# Fitting a helical minibinder to the loops of an alpha/beta hydrolase-like domain

The chemical problem at this site was how to fit regular helices against an irregular, chemically mixed surface. The target was a KANL3/Tex30 alpha/beta hydrolase-like domain-containing protein, and the site consisted mostly of loops, where prolines and other nonpolar side chains lay among histidines, charged groups and exposed backbone.

Target sequence: MRFTATDGTVLDGELAVPAGARAGMVVCHPHPHYGGSMHTPVVEALFEGLPAHGVAVLRFDFRGVGASGGTHDGGDAERLDAATAVSRLATEVDGPIVLAGWSFGADVALSTGPARIAGWFAVAPPLRFAVSPRSADPRPALLVAGGRDPVAPPDHIRAATADWTATSVVELPTADHLFLAERAQLVELAQTAIRSGCE

Starting minibinder, 86 residues: MSEDEKEGNKNFVLRMLFTIMSMRFWEEGIIDDLEEFLEYVRENVDYTDEEFEEFREKYAEEFKEFVEDMKENGGDTMAWYWRQME

Here is the predicted structure of the unmutated complex.
Amino acid sequence: MRFTATDGTVLDGELAVPAGARAGMVVCHPHPHYGGSMHTPVVEALFEGLPAHGVAVLRFDFRGVGASGGTHDGGDAERLDAATAVSRLATEVDGPIVLAGWSFGADVALSTGPARIAGWFAVAPPLRFAVSPRSADPRPALLVAGGRDPVAPPDHIRAATADWTATSVVELPTADHLFLAERAQLVELAQTAIRSGCE
Amino acid sequence: MSEDEKEGNKNFVLRMLFTIMSMRFWEEGIIDDLEEFLEYVRENVDYTDEEFEEFREKYAEEFKEFVEDMKENGGDTMAWYWRQME
Repeated sequence: MRFTATDGTVLDGELAVPAGARAGMVVCHPHPHYGGSMHTPVVEALFEGLPAHGVAVLRFDFRGVGASGGTHDGGDAERLDAATAVSRLATEVDGPIVLAGWSFGADVALSTGPARIAGWFAVAPPLRFAVSPRSADPRPALLVAGGRDPVAPPDHIRAATADWTATSVVELPTADHLFLAERAQLVELAQTAIRSGCE
Repeated sequence: MSEDEKEGNKNFVLRMLFTIMSMRFWEEGIIDDLEEFLEYVRENVDYTDEEFEEFREKYAEEFKEFVEDMKENGGDTMAWYWRQME
């Protein structure tokens, strides 16, 4: 499916909307330099796993990726892509929407705070690609760190977010940056993030 | 997934696995444990035996290049990681 950002960039995405969806999640993919797309593992795990729990999911390719128009902008213009995806998902679900991402996409999500979202779910944010606007934002954020992740180590995430309001960091001790063995745990944590947004 | 999307996903996973294992092994002093990396790939990526051997041959050379970069640039794995995104 296609949707258009306010700067005219056409974005390509996929929707999974279960009957009676009570919440939604937008999922932002990792860095395109490494081949990140809406089909990469953590994005796929959330897209496939969450609809069975009554959660509508929108995954999409950032500008300059796959069939999406425009060019990669290092995390700045990608914030507009993420906000546009939230507006698009809001036409499918009335309940809370959580803005989620993995790696680069986690940083973009954390830097994007449209009024429509109830909170964030950030998997392995390196906290390098954009300064997060949510350091003073009262909406909840759930960050997931892999204990064996050299790209976004738990101590780095904890130190960088120590002053953030309403922010929780959960460590999966044996996970690396890919979370290949932890996909079910990520779906459960995503549901926790959604419940936190309902409060 | 299309065949191109499946290929892209496999390439992403393999590139990130190589990256993660190289950084961890250097940081822990285990710089020649290519076999442990390849065993992890075998468990998580659906390759034929022939595809796996081609992958093994490719990443042995990439691992040498990583080790040379560490020696030349002060052993900073995070700095190496960010240079790959240049």

Every structure and outcome here came from computation, and none was measured at the bench. Each candidate was compared with the template, meaning the best design up to that point.

## 1. W82D

If W82D was applied, predicted binding stayed flat. In binder helix 4, W82 had rested against target P126, R128 and F129. Aspartate kept only R128, forming a salt bridge with it, while binder M78 also reached R128 and binder Y81 lost target Y34. The charge pairing may have offset the lost nonpolar contact. The template kept W82.

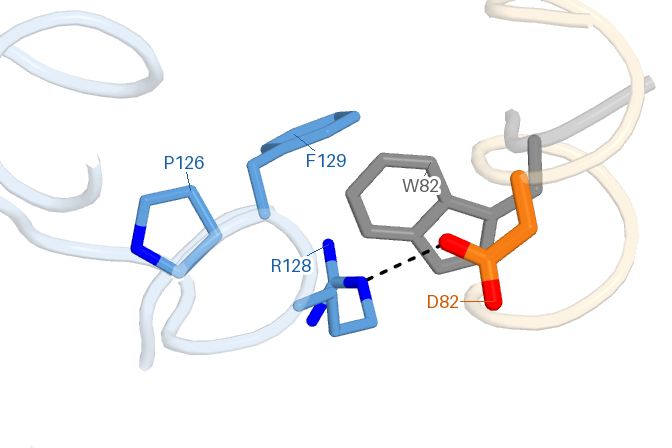
W82D beside target P126, R128 and F129, with the old side chain in gray, the new one in orange and target residues in blue. Each close-up shows one of several predicted models, with close polar atoms joined by dashes; the discussion ignores those that don't recur across predictions.

## 2. M16R

With M16R, modelled binding came out weaker than for the template. M16, in binder helix 1, had touched target Y34 and L178. Arginine kept L178 and hydrogen-bonded to the backbone of target H31 and H33, but it no longer lay against Y34, and neither did binder F12 or Y81.

Binder R15 gained a hydrogen bond to Y34, and binder W82 reached target V151. These additions apparently could not pay for disturbing the packing around the tyrosine and placing a charge there. M16 stayed.

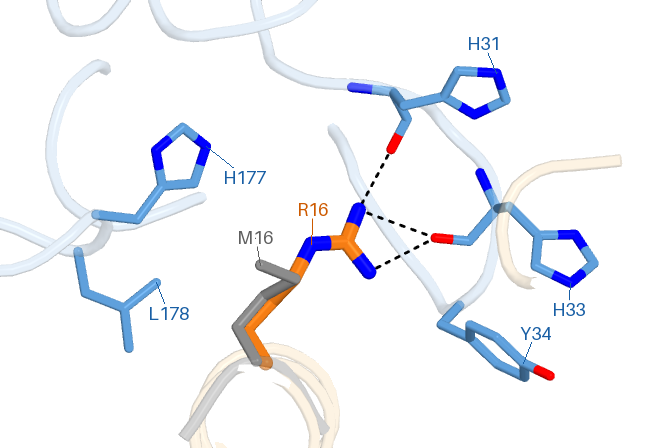
M16R with target H31, H33, Y34, H177 and L178.

## 3. I20V

Applied to this binder, I20V was predicted to be neutral. I20, in helix 1, had contacted target P150, D176, H177 and L178. Valine, one carbon smaller, held only the first two, and binder Y81 lost target Y34. The position seemed to tolerate a small trim, but the mutation was not carried forward.

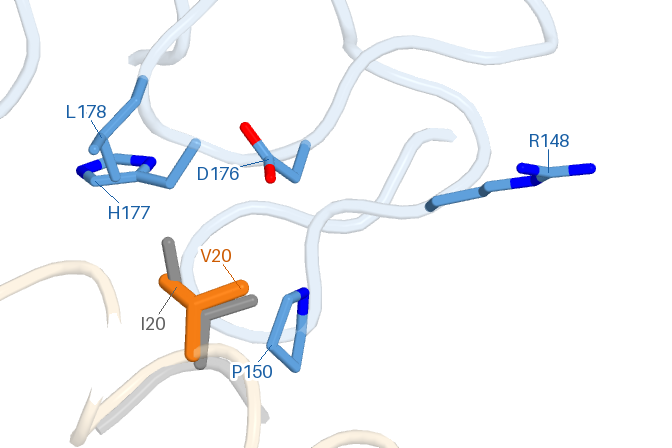
I20V with target P150, D176, H177 and L178.

## 4. M1Q

The M1Q variant was expected to bind about as strongly as the template. At the binder's N-terminus, both side chains only grazed target H39 and E44, which probably left little to gain or lose. Elsewhere, binder M78 picked up target P153. The template was unchanged.

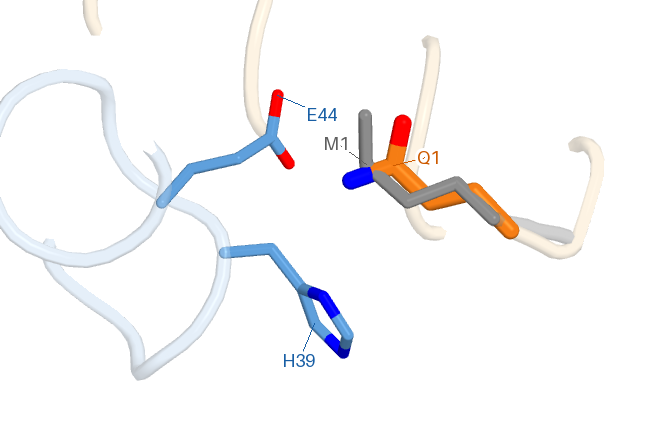
M1Q near target H39 and E44.

## 5. F12L

When F12L was introduced, the modelled complex was weaker. From binder helix 1, F12 had nestled among target P30, Y34, G35, G36, T40, P41 and W102. Leucine lost P30 and G36, while binder V13 lost target P41 and binder R24 lost its packing against target R148. A flat ring can lie close against glycine backbone and proline rings, a fit that branched leucine probably could not reproduce. F12 stayed.

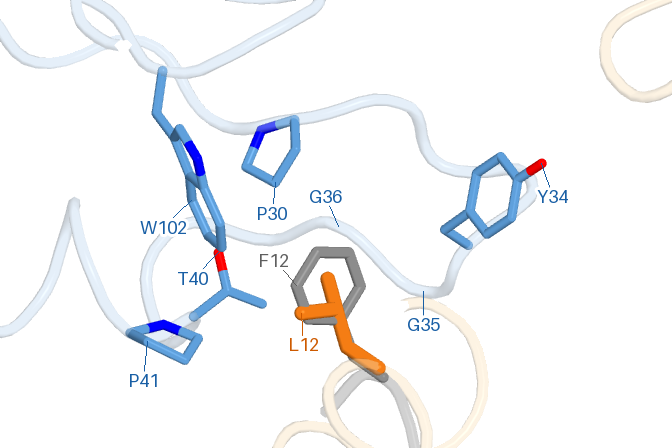
F12L among target P30, Y34, G35, G36, T40, P41 and W102.

## 6. M78W

If M78W was applied, computed binding stayed level. M78, in binder helix 4, had leaned on target V151. Tryptophan instead lay against target R128 and hydrogen-bonded to the V151 backbone. This looked like an even trade of contacts, so the added bulk brought no clear benefit, and the template kept methionine.

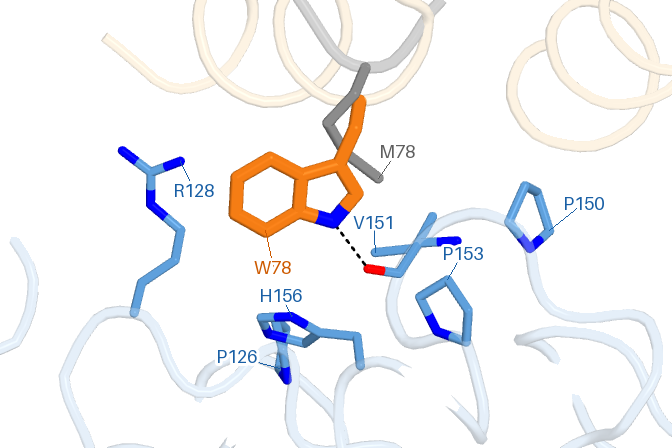
M78W with target P126, R128, V151 and P153.

## 7. Y81I

With Y81I, predicted binding came out weaker than for the template. Y81, in binder helix 4, had spanned target Y34 and V151, which belong to different loops. Isoleucine hardly reached either, and binder M78 also lost V151. The shorter, branched side chain probably left a gap that the ring had filled. Y81 was retained.

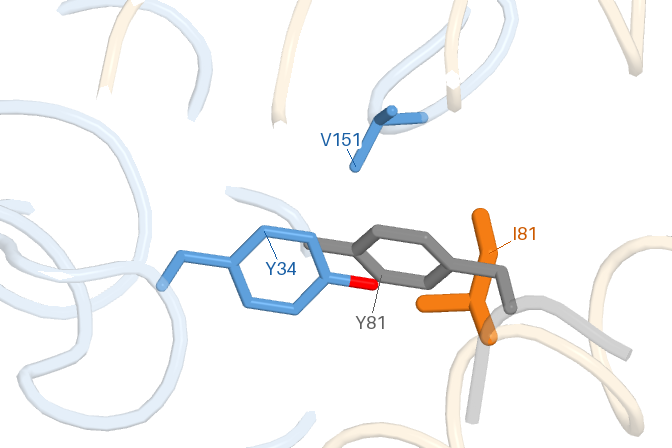
Y81I with target Y34 and V151.

## 8. R24Y

Applied to the template, R24Y was predicted to be strongly detrimental. R24, in binder helix 1, had lain against target R148 and P150, despite the like charge on R148. Tyrosine only brushed them, and binder I20 lost target H177.

Two nearby arginines can look like a flaw, but their long chains and flat guanidinium groups can pack together. Here that contact may have outweighed the repulsion. R24 stayed.

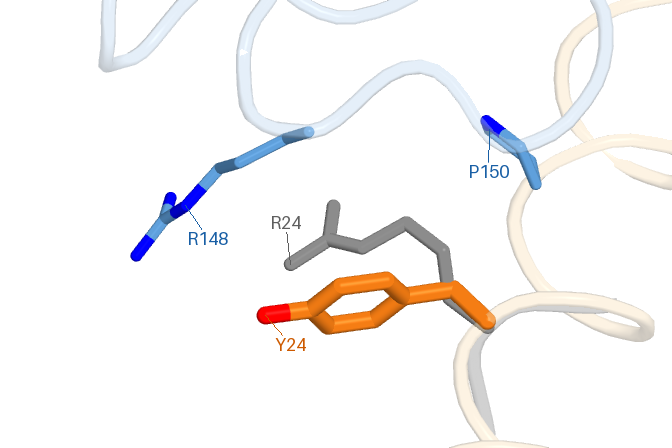
R24Y beside target R148 and P150.

## 9. F12T

The F12T variant was expected to bind far less strongly. Threonine hydrogen-bonded to the backbone of target G35 and touched G35 and T40, but gave up P30, Y34, G36, P41 and W102. Binder R24 also lost its packing against target R148. A hydrogen bond was apparently poor compensation for vacating most of the pocket, and the candidate was dropped.

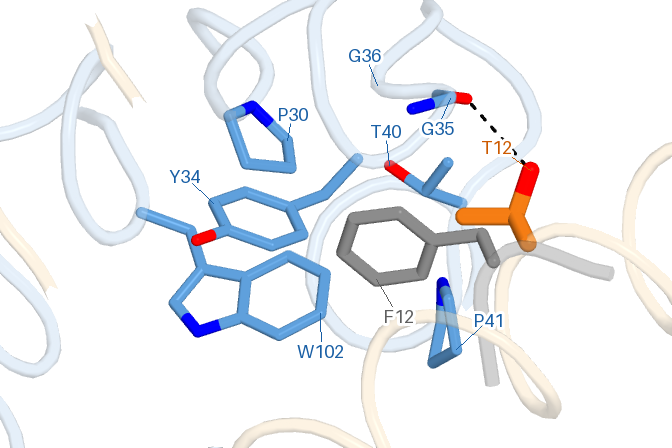
F12T among target P30, Y34, G35, G36, T40, P41 and W102.

## 10. F12V

When F12V was introduced, the predicted complex was much weaker. Of the phenylalanine's partners, valine reached only target G35 and T40. Valine is nonpolar and about the size of threonine, so their similar results pointed to lost volume more than to polarity. Leucine, which filled more of the pocket and cost less, fitted that reading. The template kept F12.

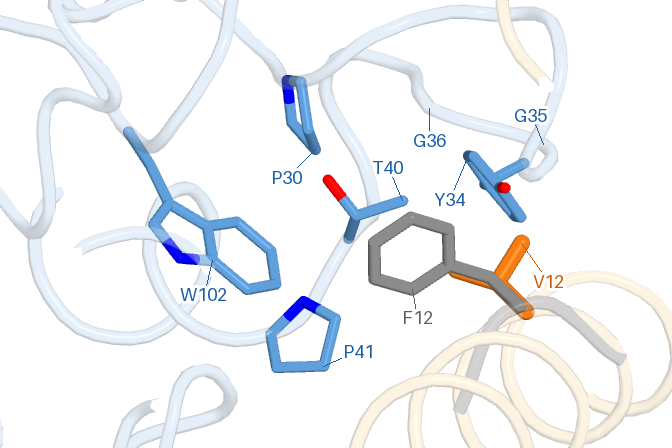
F12V among target P30, Y34, G35, G36, T40, P41 and W102.

## 11. M78R

If M78R was applied, predicted binding went up. This helix 4 position exchanged methionine's contact with target V151 for an arginine contact with target P153. That swap alone did not explain the gain. A long, flexible side chain with a polar tip may have suited the spot better than methionine or rigid tryptophan. This candidate became the template.

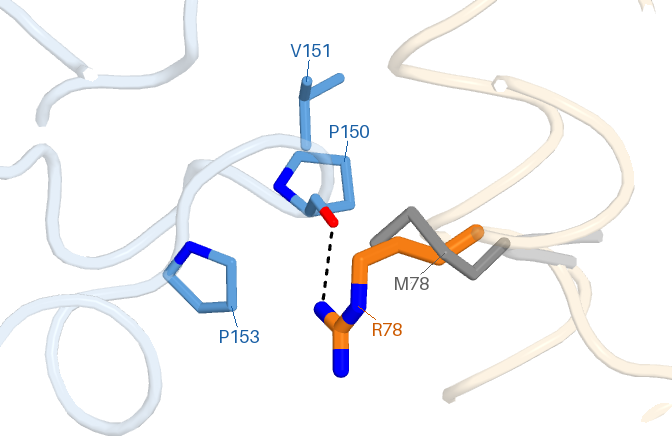
M78R with target P150, V151 and P153.

## 12. W82F

With W82F, modelled binding came out stronger than for the M78R template. Phenylalanine kept all of tryptophan's partners, target P126, R128 and F129. Meanwhile binder R78, one helical turn away, gained hydrogen bonds to the backbone of target P126 and V151. Binder M85 gained contact with F129, while binder R24 lost its packing against target R148.

The smaller ring may have left room for R78 while still covering the nonpolar patch that aspartate had given up. W82F was not tried without R78, so that dependence remained an inference. M78R/W82F became the template.

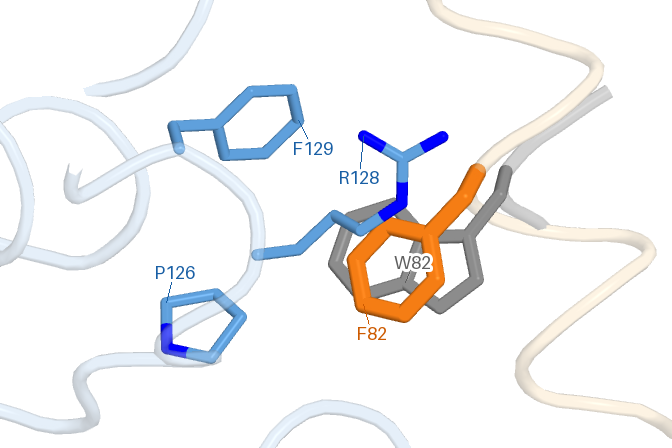
W82F beside target P126, R128 and F129.

## 13. N9T

Applied to this template, N9T was predicted to be neutral. N9, in binder helix 1, had only skimmed target H39, T40 and P41. Threonine hydrogen-bonded to the H39 backbone, and binder M1 also came against H39. A new hydrogen bond often just replaces one to water, which may be why it added little. N9 stayed.

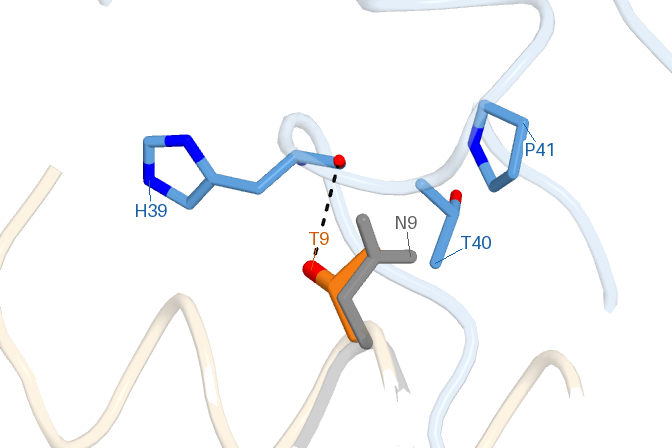
N9T near target H39, T40 and P41.

## 14. L17H

The L17H variant was expected to bind more strongly. At this helix 1 position, leucine and histidine both rested against target L178, so the contacts did not explain the improvement. Histidine might have preserved the packing while being more comfortable near solvent. M78R/W82F/L17H became the template.

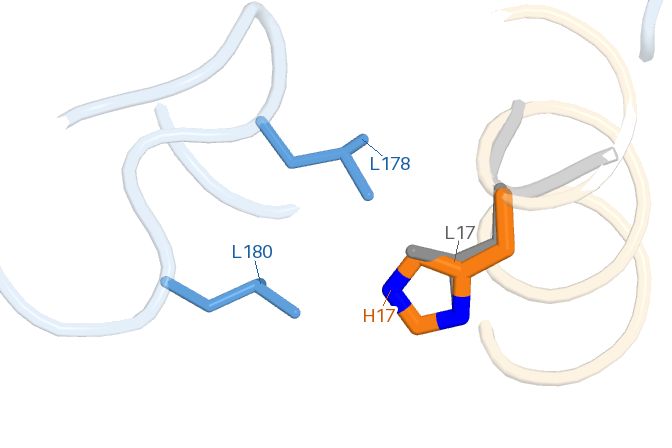
L17H with target L178 and L180.

## 15. E27L

When E27L was introduced, the computed complex was far weaker. At this position in binder helix 1, neither glutamate nor leucine made more than glancing contact with target P150. Farther away, binder T19 and Q84 both lost their packing against target Y34. The local contacts did not account for so large a drop, although the distant losses suggested a shift in how the helices sat. E27 stayed.

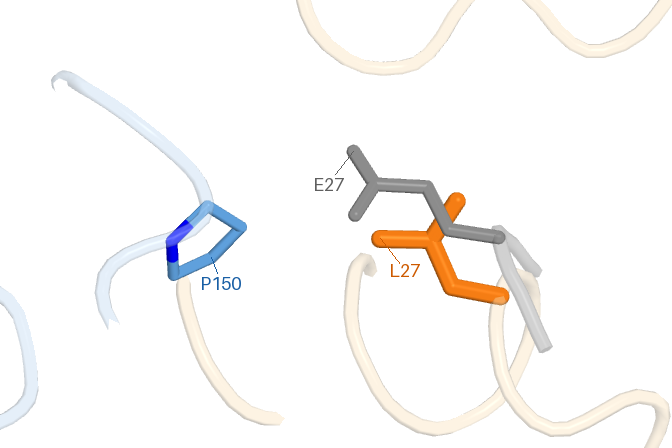
E27L near target P150.

## The best design

The best design overall was L17H/M78R/W82F. It was predicted to bind far better than the starting design, and its interface was modelled with confidence.

Final sequence: MSEDEKEGNKNFVLRMHFTIMSMRFWEEGIIDDLEEFLEYVRENVDYTDEEFEEFREKYAEEFKEFVEDMKENGGDTRAWYFRQME

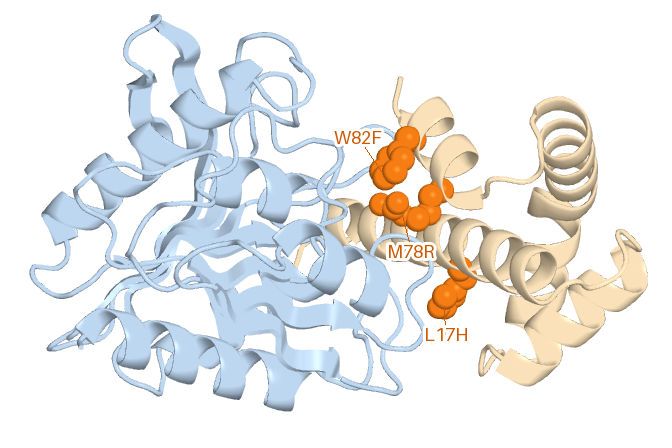
The whole final complex, with the target in pale blue, the binder in pale orange and the side chains changed by L17H/M78R/W82F as orange spheres.

## What this target wants from a binder

The predictions favored an interface carried by binder helices 1 and 4. On helix 1, they favored a large aromatic at position 12, filling the pocket by target P30, Y34 and W102. Binder M16, H17 and I20 gathered around target L178, with histidine preferred to leucine at 17 and valine tolerated at 20. Arginine at 24 and glutamate at 27 were both worth keeping, although the first sat beside a like charge and the second scarcely met the target.

On helix 4, the predictions favored tyrosine at 81 against target V151, and phenylalanine at 82 over target P126, R128 and F129. They also favored arginine at 78, which in the final model hydrogen-bonded to target H156 and to the backbone of P126 and V151.

The changes to avoid, by these predictions, were smaller side chains at binder positions 12 and 81, arginine at 16, tyrosine at 24 and leucine at 27. A new hydrogen bond or salt bridge did not by itself ensure better predicted binding, especially when it came at the cost of close packing.